An asparagine sits in a short loop between two helices, in the middle of the site we are looking at. Around it lie several glutamates and a patch of hydrophobic side chains. This surface belongs to our target, a bacterial BFD-like [2Fe-2S]-binding domain-containing protein, and our binder is an antibody Fv.

Here is the target: MLVCDCNDVMYDVIKEAVKKHGNNQEAIMEETEAGTVCECCLEVECDKVDLPLPLAIEKALEELAKT

And here is the starting design: VH: EVQLVESGGGLVQPGGSLRLSCAASGFTFNIANIHWVRQAPGKGLEWVASIWIYTGNTYYADSVKGRFTISADTSKNTAYLQMNSLRAEDTAVYYCARDGYYRGGYYFNTLAYWGQGTLVTVSS VL: DIQMTQSPSSLSASVGDRVTITCRASQSKYNFVAWYQQKPGKAPKLLIYSASKRASGVPSRFSGSRSGTDFTLTISSLQPEDFATYYCQQDYGGIFTFGQGTKVEIK

This is the structural model for those sequences.
Amino acid sequence: MLVCDCNDVMYDVIKEAVKKHGNNQEAIMEETEAGTVCECCLEVECDKVDLPLPLAIEKALEELAKT
Amino acid sequence: EVQLVESGGGLVQPGGSLRLSCAASGFTFNIANIHWVRQAPGKGLEWVASIWIYTGNTYYADSVKGRFTISADTSKNTAYLQMNSLRAEDTAVYYCARDGYYRGGYYFNTLAYWGQGTLVTVSS
Amino acid sequence: DIQMTQSPSSLSASVGDRVTITCRASQSKYNFVAWYQQKPGKAPKLLIYSASKRASGVPSRFSGSRSGTDFTLTISSLQPEDFATYYCQQDYGGIFTFGQGTKVEIK
């Protein structure tokens, strides 16, 4: 699942960053480069990606809760 | 319903110690960030400490580093603030707060849920 | 090194007035600014997150905006229940910083 088009960031990369940083979106963006060049994926309504960053973080947290 | 209930406040002498508890319910505790925020009488809000419970990673305000320790016990759904070497300027209401993780995914980097607060008075 | 400079420290206003409160961040890369309302003897309540988005159940008369490092809370038509102290807050690098607060009093 594509999360950031400009830096080609995939969901699995976001999930590992969420393990480390929780919902700290700033730390996730700095580590993964998601949303640091183009900002579409910072909004939940972005249509250029499969899973905008806020929704990717939420999905990752929900998956962590299931362990 | 999300609930946070602080306890353990009271009167303590300078140099003393006190442990605050934050009993949590209504959410999945192990994926929460828990924060302590204090407010001195008649003053503004001051963030004190945070913990990312999943990894146990902690953050502290400079004013409390080395004196205060935040921790969590997932078996009890409870966070703690151990306060050592207390000073008069630590006198405040201490709030426990949870980060803004919420169905819909948009309360990030905020303190969306707050307890009622517990008063700590540091006085001779 | 992160500071949130909130102004004014207090203001007096009448019911129906438009009220504007400003915070300047010493550093701000992103829209990670929140606004809180606090009434005497109560815990703070989240009003605005991500600079401009209303939290659940917050009346539409509350709005937030950003211009550079300046963040603004506006109450379009002040109501009796809005007399309170308001705080801005930033999360930067895992460190939470509050503004000093703005007390909104009845004129």

Every structure and binding outcome you will meet is a computational estimate, and none has been measured. Binder residues carry VH or VL, the others belong to the target, and numbering runs sequentially along each chain.

Our asparagine is N23. At the start, VH covers its loop and the helix bearing L61, while VL faces mainly E26 and E30. Each round makes a mutation in the best design so far, which we call the template.

## Round 1: VL G94H

We begin in CDR-L3 with VL G94H. The glycine only grazes target N24.

Predicted affinity rises, and this becomes our template. The histidine hydrogen bonds to H21 and N24 and rests against both, as well as A27. Nearby, VL D91 and VH N109 gain hydrogen bonds too. A polar ring seems to fill space that glycine leaves empty.

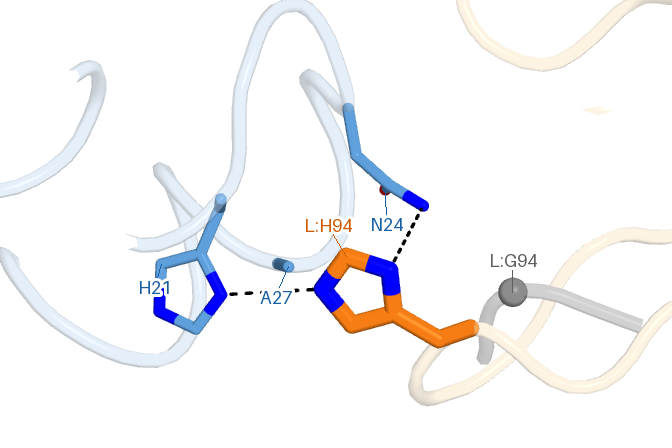
VL G94H beside target H21, N24 and A27, with the old residue in gray, the new in orange and the target's in blue. Throughout, dashed lines are the polar contacts of just the one model drawn; the text counts only contacts that most of the models share.

## Round 2: VH W52Y

Next comes VH W52Y, in CDR-H2. The tryptophan lies against H21 and G22 and hydrogen bonds to the K19 backbone.

Computed binding is about level, so we keep the template. The pose shifts: tyrosine settles against N24, and VH Y54 takes over the bond to K19. Another aromatic can apparently serve here, with some rearrangement.

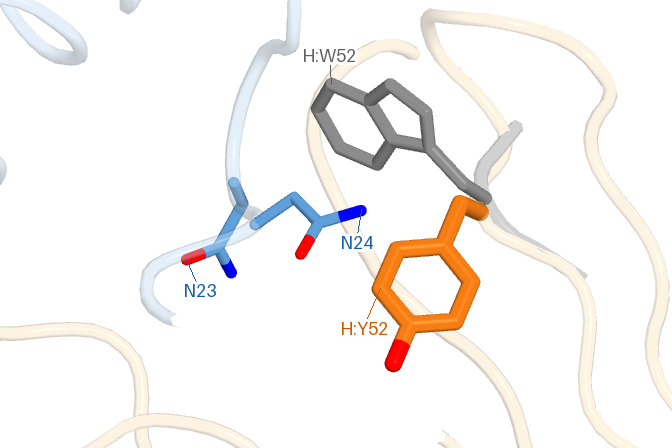
VH W52Y near target N23 and N24, with the old binder laid onto the new pose.

## Round 3: VL F32Y

VL F32Y adds a hydroxyl to a CDR-L1 ring that nestles against Q25, E26 and M29.

Predicted affinity falls sharply, and the phenylalanine stays. The model cannot place this variant on the target reliably, so we have no new contacts to read. Perhaps the hydroxyl lacks room.

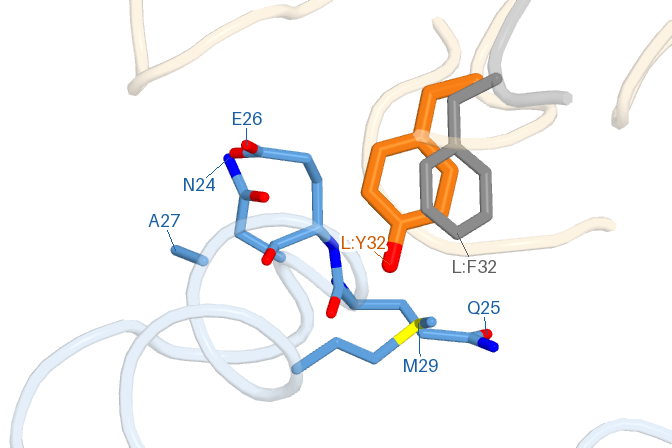
VL F32Y laid onto the template's pose, with target N24, Q25, E26, A27 and M29.

## Round 4: VL Y92D

Back in CDR-L3, VL Y92D replaces a tyrosine that leans on E26.

The mutation is expected to reduce affinity, and we leave it behind. Aspartate scarcely reaches E26, and the hydrogen bond from the VL G93 backbone to E26 disappears. Lost packing and an acid facing an acid may both contribute in this template.

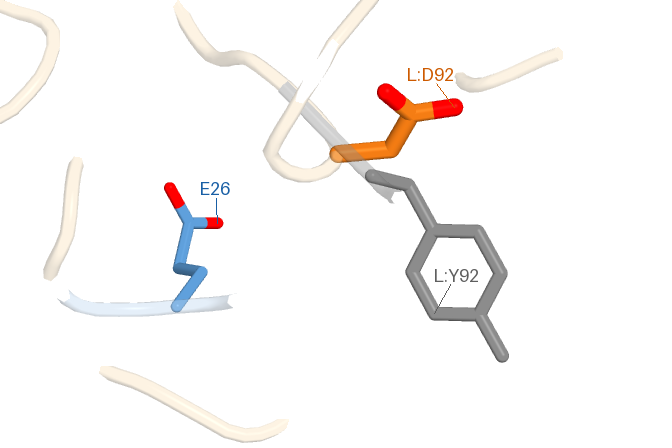
VL Y92D beside target E26.

## Round 5: VH F108D

Now we move to CDR-H3 for VH F108D. The phenylalanine sits among N23, Q25, P54 and I57.

Computed binding goes down, so the template stands. The aspartate only brushes N23 and Q25, and VH Y106 loses its hold on V44 and P54. A short, charged side chain is probably a poor match for nonpolar proline and isoleucine.

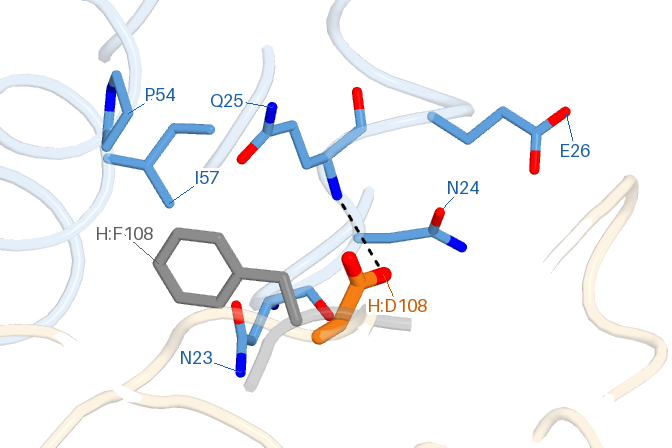
VH F108D with target N23 through E26, P54 and I57.

## Round 6: VH R103V

In the same loop, VH R103V changes an arginine in only faint contact with E58 and E62.

By the model, this variant is less likely to bind, and we set it aside. Valine does touch E62, but the pose moves and VH W52 loses its bond to K19. The positive charge may be useful near these glutamates even without close contact.

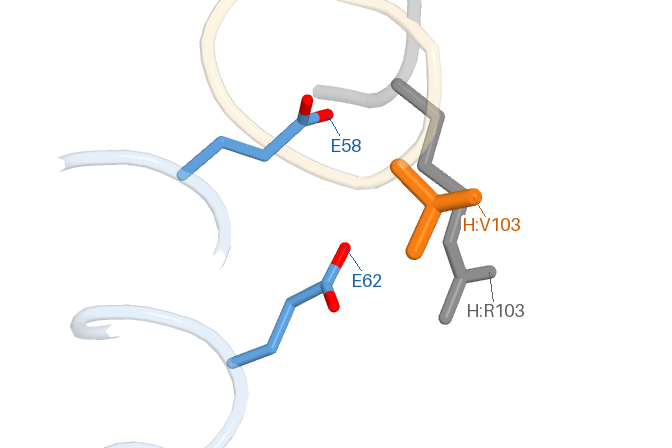
VH R103V next to target E58 and E62.

## Round 7: VH Y59F

VH Y59F takes the hydroxyl off a CDR-H2 tyrosine that just skims K20.

Predicted affinity is essentially unchanged, and we stay with tyrosine. Phenylalanine finds no lasting contact, which suggests a peripheral position. VH N33 and VH D99 lose their hydrogen bonds to N23, at no evident cost.

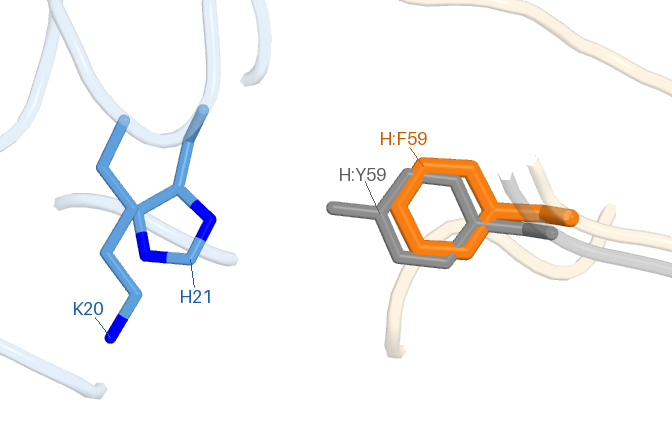
VH Y59F near target K20 and H21.

## Round 8: VH N33W

In CDR-H1, VH N33W puts a large ring in place of an asparagine that hydrogen bonds to target N23.

Computed binding goes up, and we carry the mutation forward with VL G94H. Tryptophan lies against H21 and hydrogen bonds to its backbone, while VH Y106 now reaches N23 and L61. The added packing plausibly outweighs the loss of the old bond and of one between VH N57 and K20.

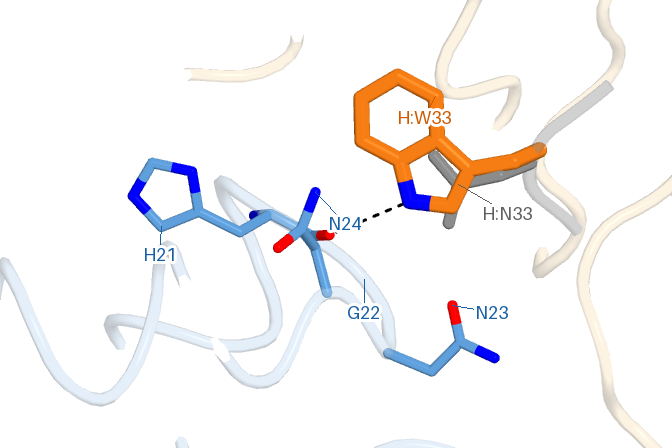
VH N33W with target H21, G22, N23 and N24.

## Round 9: VH Y54T

VH Y54T alters CDR-H2, where the tyrosine rests on L64 and hydrogen bonds to T67.

Predicted affinity falls, and the template is unchanged. Threonine makes only glancing contact with K19 and L64, and VH I31 comes away from L61. It looks too short to reach the end of the target's last helix.

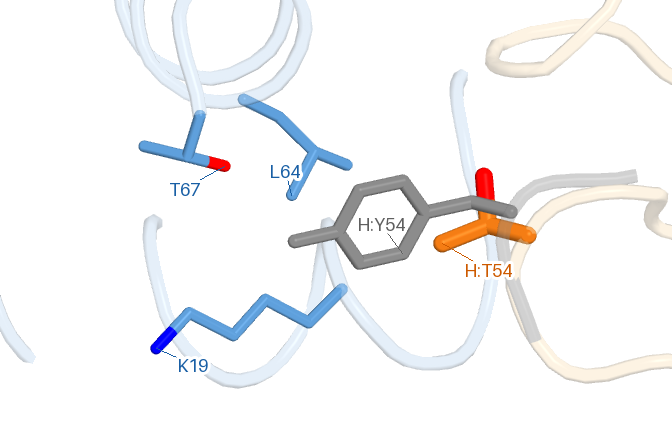
VH Y54T among target K19, L64 and T67.

## Round 10: VH W52K

With VH W52K we return to the tryptophan that covers H21 and G22 and bonds to the K19 backbone.

This is expected to reduce affinity greatly, so we discard it. No trustworthy pose emerges. Presumably a flexible, charged chain cannot supply the flat face that tryptophan and tyrosine both offer.

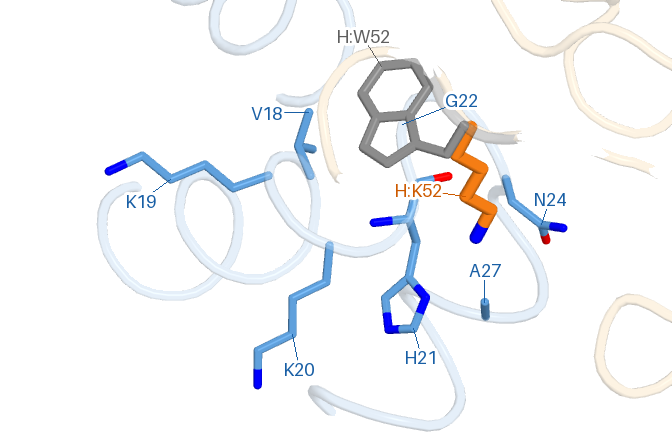
VH W52K laid onto the template's pose, with target V18 through G22, N24 and A27.

## Round 11: VL F32W

VL F32W enlarges the ring that meets Q25, E26 and M29.

Computed binding goes down steeply, and we keep phenylalanine. Tryptophan touches the same residues, so its own contacts do not explain the drop. However, VH N109 loses its bonds to the Q25 and E26 backbone, and VL Y30 leaves T36. Together with the tyrosine result, this suggests a snug space where extra bulk disturbs the neighbors.

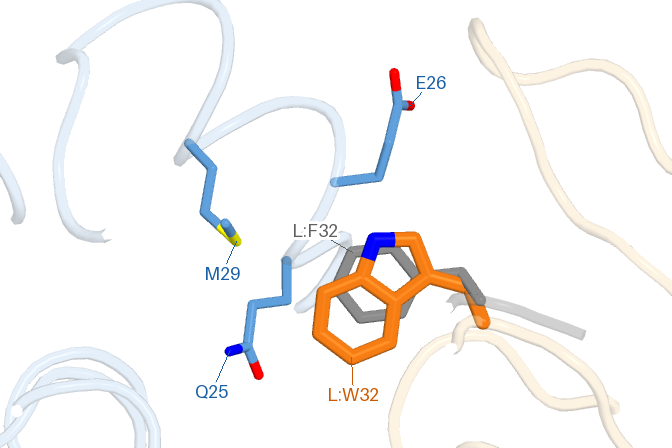
VL F32W against target Q25, E26 and M29.

## Round 12: VH W52E

VH W52E tries an acid in place of the tryptophan that engages K19, H21 and G22.

The model finds this variant far less likely to bind, and the tryptophan remains. There is no dependable pose to inspect. Since either charge fares badly while tyrosine is tolerated, the likely requirement is an aromatic ring.

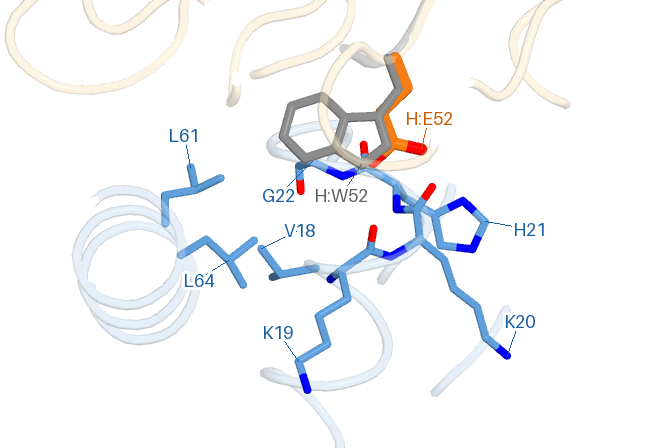
VH W52E laid onto the template's pose, with target V18 through G22, L61 and L64.

## Round 13: VL Y92D

Here is VL Y92D again, now in the template containing VH N33W, where the tyrosine hardly meets E26.

Computed binding holds about steady, and the mutation is not adopted. Aspartate brings its negative charge close to E26 without a clear penalty. There may simply be little packing left to lose.

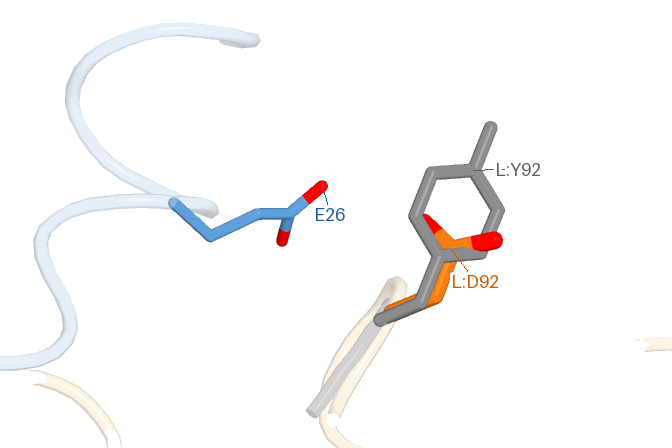
VL Y92D near target E26.

## Round 14: VL G93L

One position along, VL G93L replaces a glycine whose backbone hydrogen bonds to E26.

The mutation is expected to enhance affinity, and it joins the template. Leucine keeps the backbone bond and adds contact with E30, probably using the nonpolar stretch of that glutamate. Across the interface, VH Y101 gains hydrogen bonds to E58 and E62, so part of the benefit may be indirect.

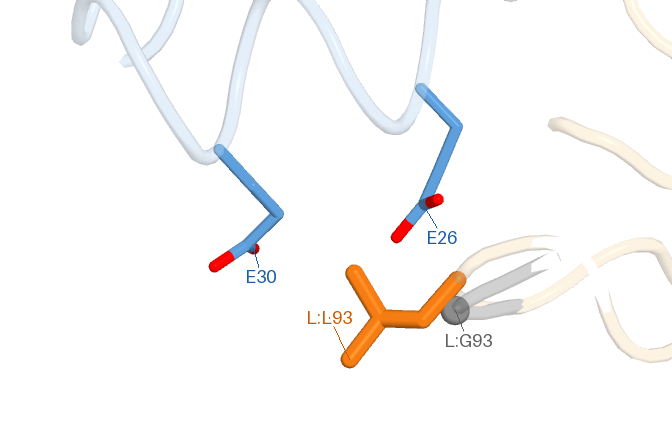
VL G93L with target E26 and E30.

## Round 15: VH Y101K

VH Y101K changes that CDR-H3 tyrosine, which lies against N23, E58 and L61 and hydrogen bonds to E58 and E62.

Predicted affinity falls a long way, and we retain the template. Despite the nearby glutamates, lysine forms no stable contact with the target. Opposite charge alone seems unable to replace a ring that both packs and hydrogen bonds.

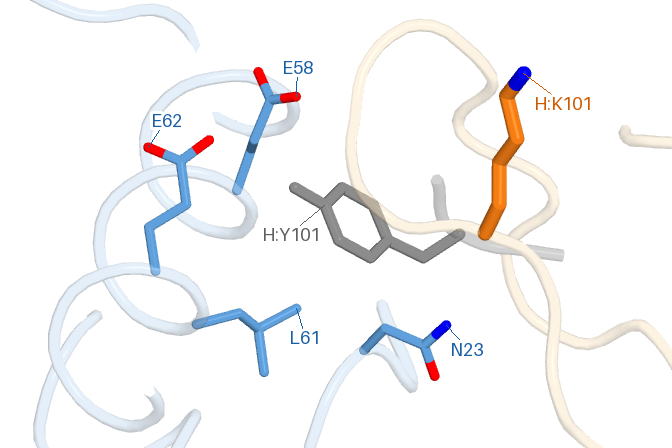
VH Y101K among target N23, E58, L61 and E62.

## Round 16: VL Y92D

VL Y92D comes up with VL L93 now beside it. The tyrosine still has only a marginal contact with E26.

This time computed binding goes down, and tyrosine stays. Aspartate again sits near E26, while VH Y54 loses its bond to T67 and VH Y101 its bond to E58. Repulsion may contribute, but the same pairing is neutral in round 13, so its cost appears to depend on the surroundings.

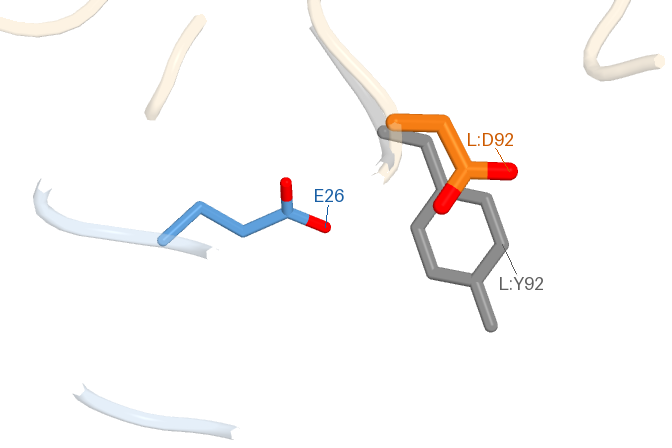
VL Y92D alongside target E26.

## Round 17: VH N109S

VH N109S shortens a CDR-H3 asparagine that hydrogen bonds to N24 and to the backbone of Q25 and E26.

The variant is much less likely to bind, by the model, and is dropped. Serine makes only slight contact with N24 and E26, and VH Y101 loses its bond to E62. Asparagine's longer amide, both donor and acceptor, probably bridges a gap that a hydroxyl cannot.

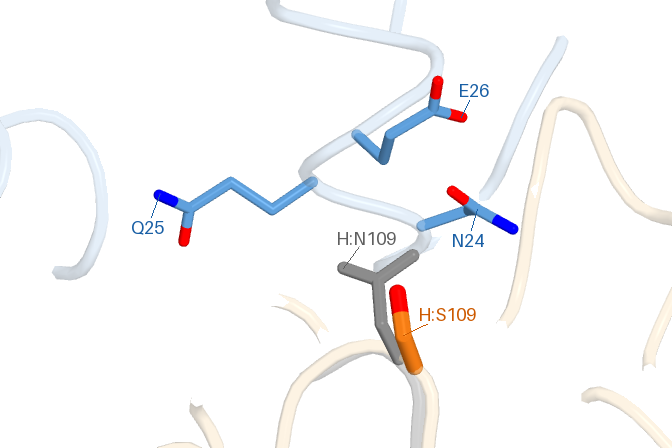
VH N109S with target N24, Q25 and E26.

## What this target wants

Our best design is VL G94H + VH N33W + VL G93L, with a confidently modelled interface and predicted binding far above that of the start.

Its sequence is: VH: EVQLVESGGGLVQPGGSLRLSCAASGFTFNIAWIHWVRQAPGKGLEWVASIWIYTGNTYYADSVKGRFTISADTSKNTAYLQMNSLRAEDTAVYYCARDGYYRGGYYFNTLAYWGQGTLVTVSS VL: DIQMTQSPSSLSASVGDRVTITCRASQSKYNFVAWYQQKPGKAPKLLIYSASKRASGVPSRFSGSRSGTDFTLTISSLQPEDFATYYCQQDYLHIFTFGQGTKVEIK

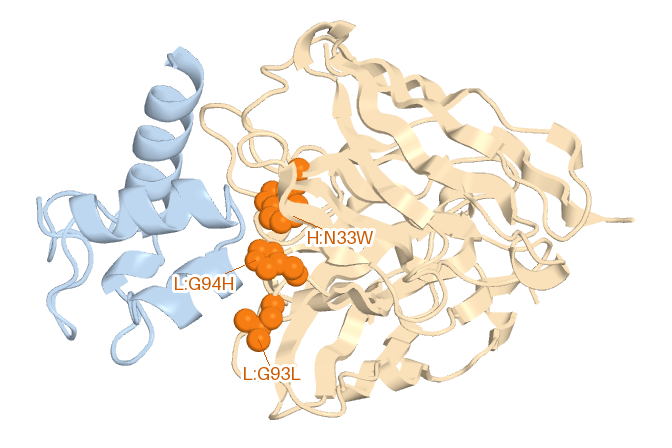
The final complex, with the target in pale blue, the binder in pale orange and the side chains changed from the start as orange spheres.

So what do the predictions favor? Around the target's stretch from H21 to N24, they favor rings that also hydrogen bond: tryptophan at VH 33, histidine at VL 94, and tryptophan at VH 52, where tyrosine does about as well. Beside it, they favor asparagine at VH 109 to reach the target backbone, phenylalanine at VL 32, and leucine at VL 93 against E30. Along the last helix, they favor the aromatics VH F108, VH Y101 and VH Y54, with VH R103 forming a salt bridge to E62 in the final model.

The predictions argue against putting charges in place of the central aromatics, enlarging VL F32, or shortening VH Y54 or VH N109. An aspartate at VL 92, close to E26, is neutral at best. The predicted gains all come from giving a small residue a larger side chain that reaches more of the target, while the established aromatics stay in place.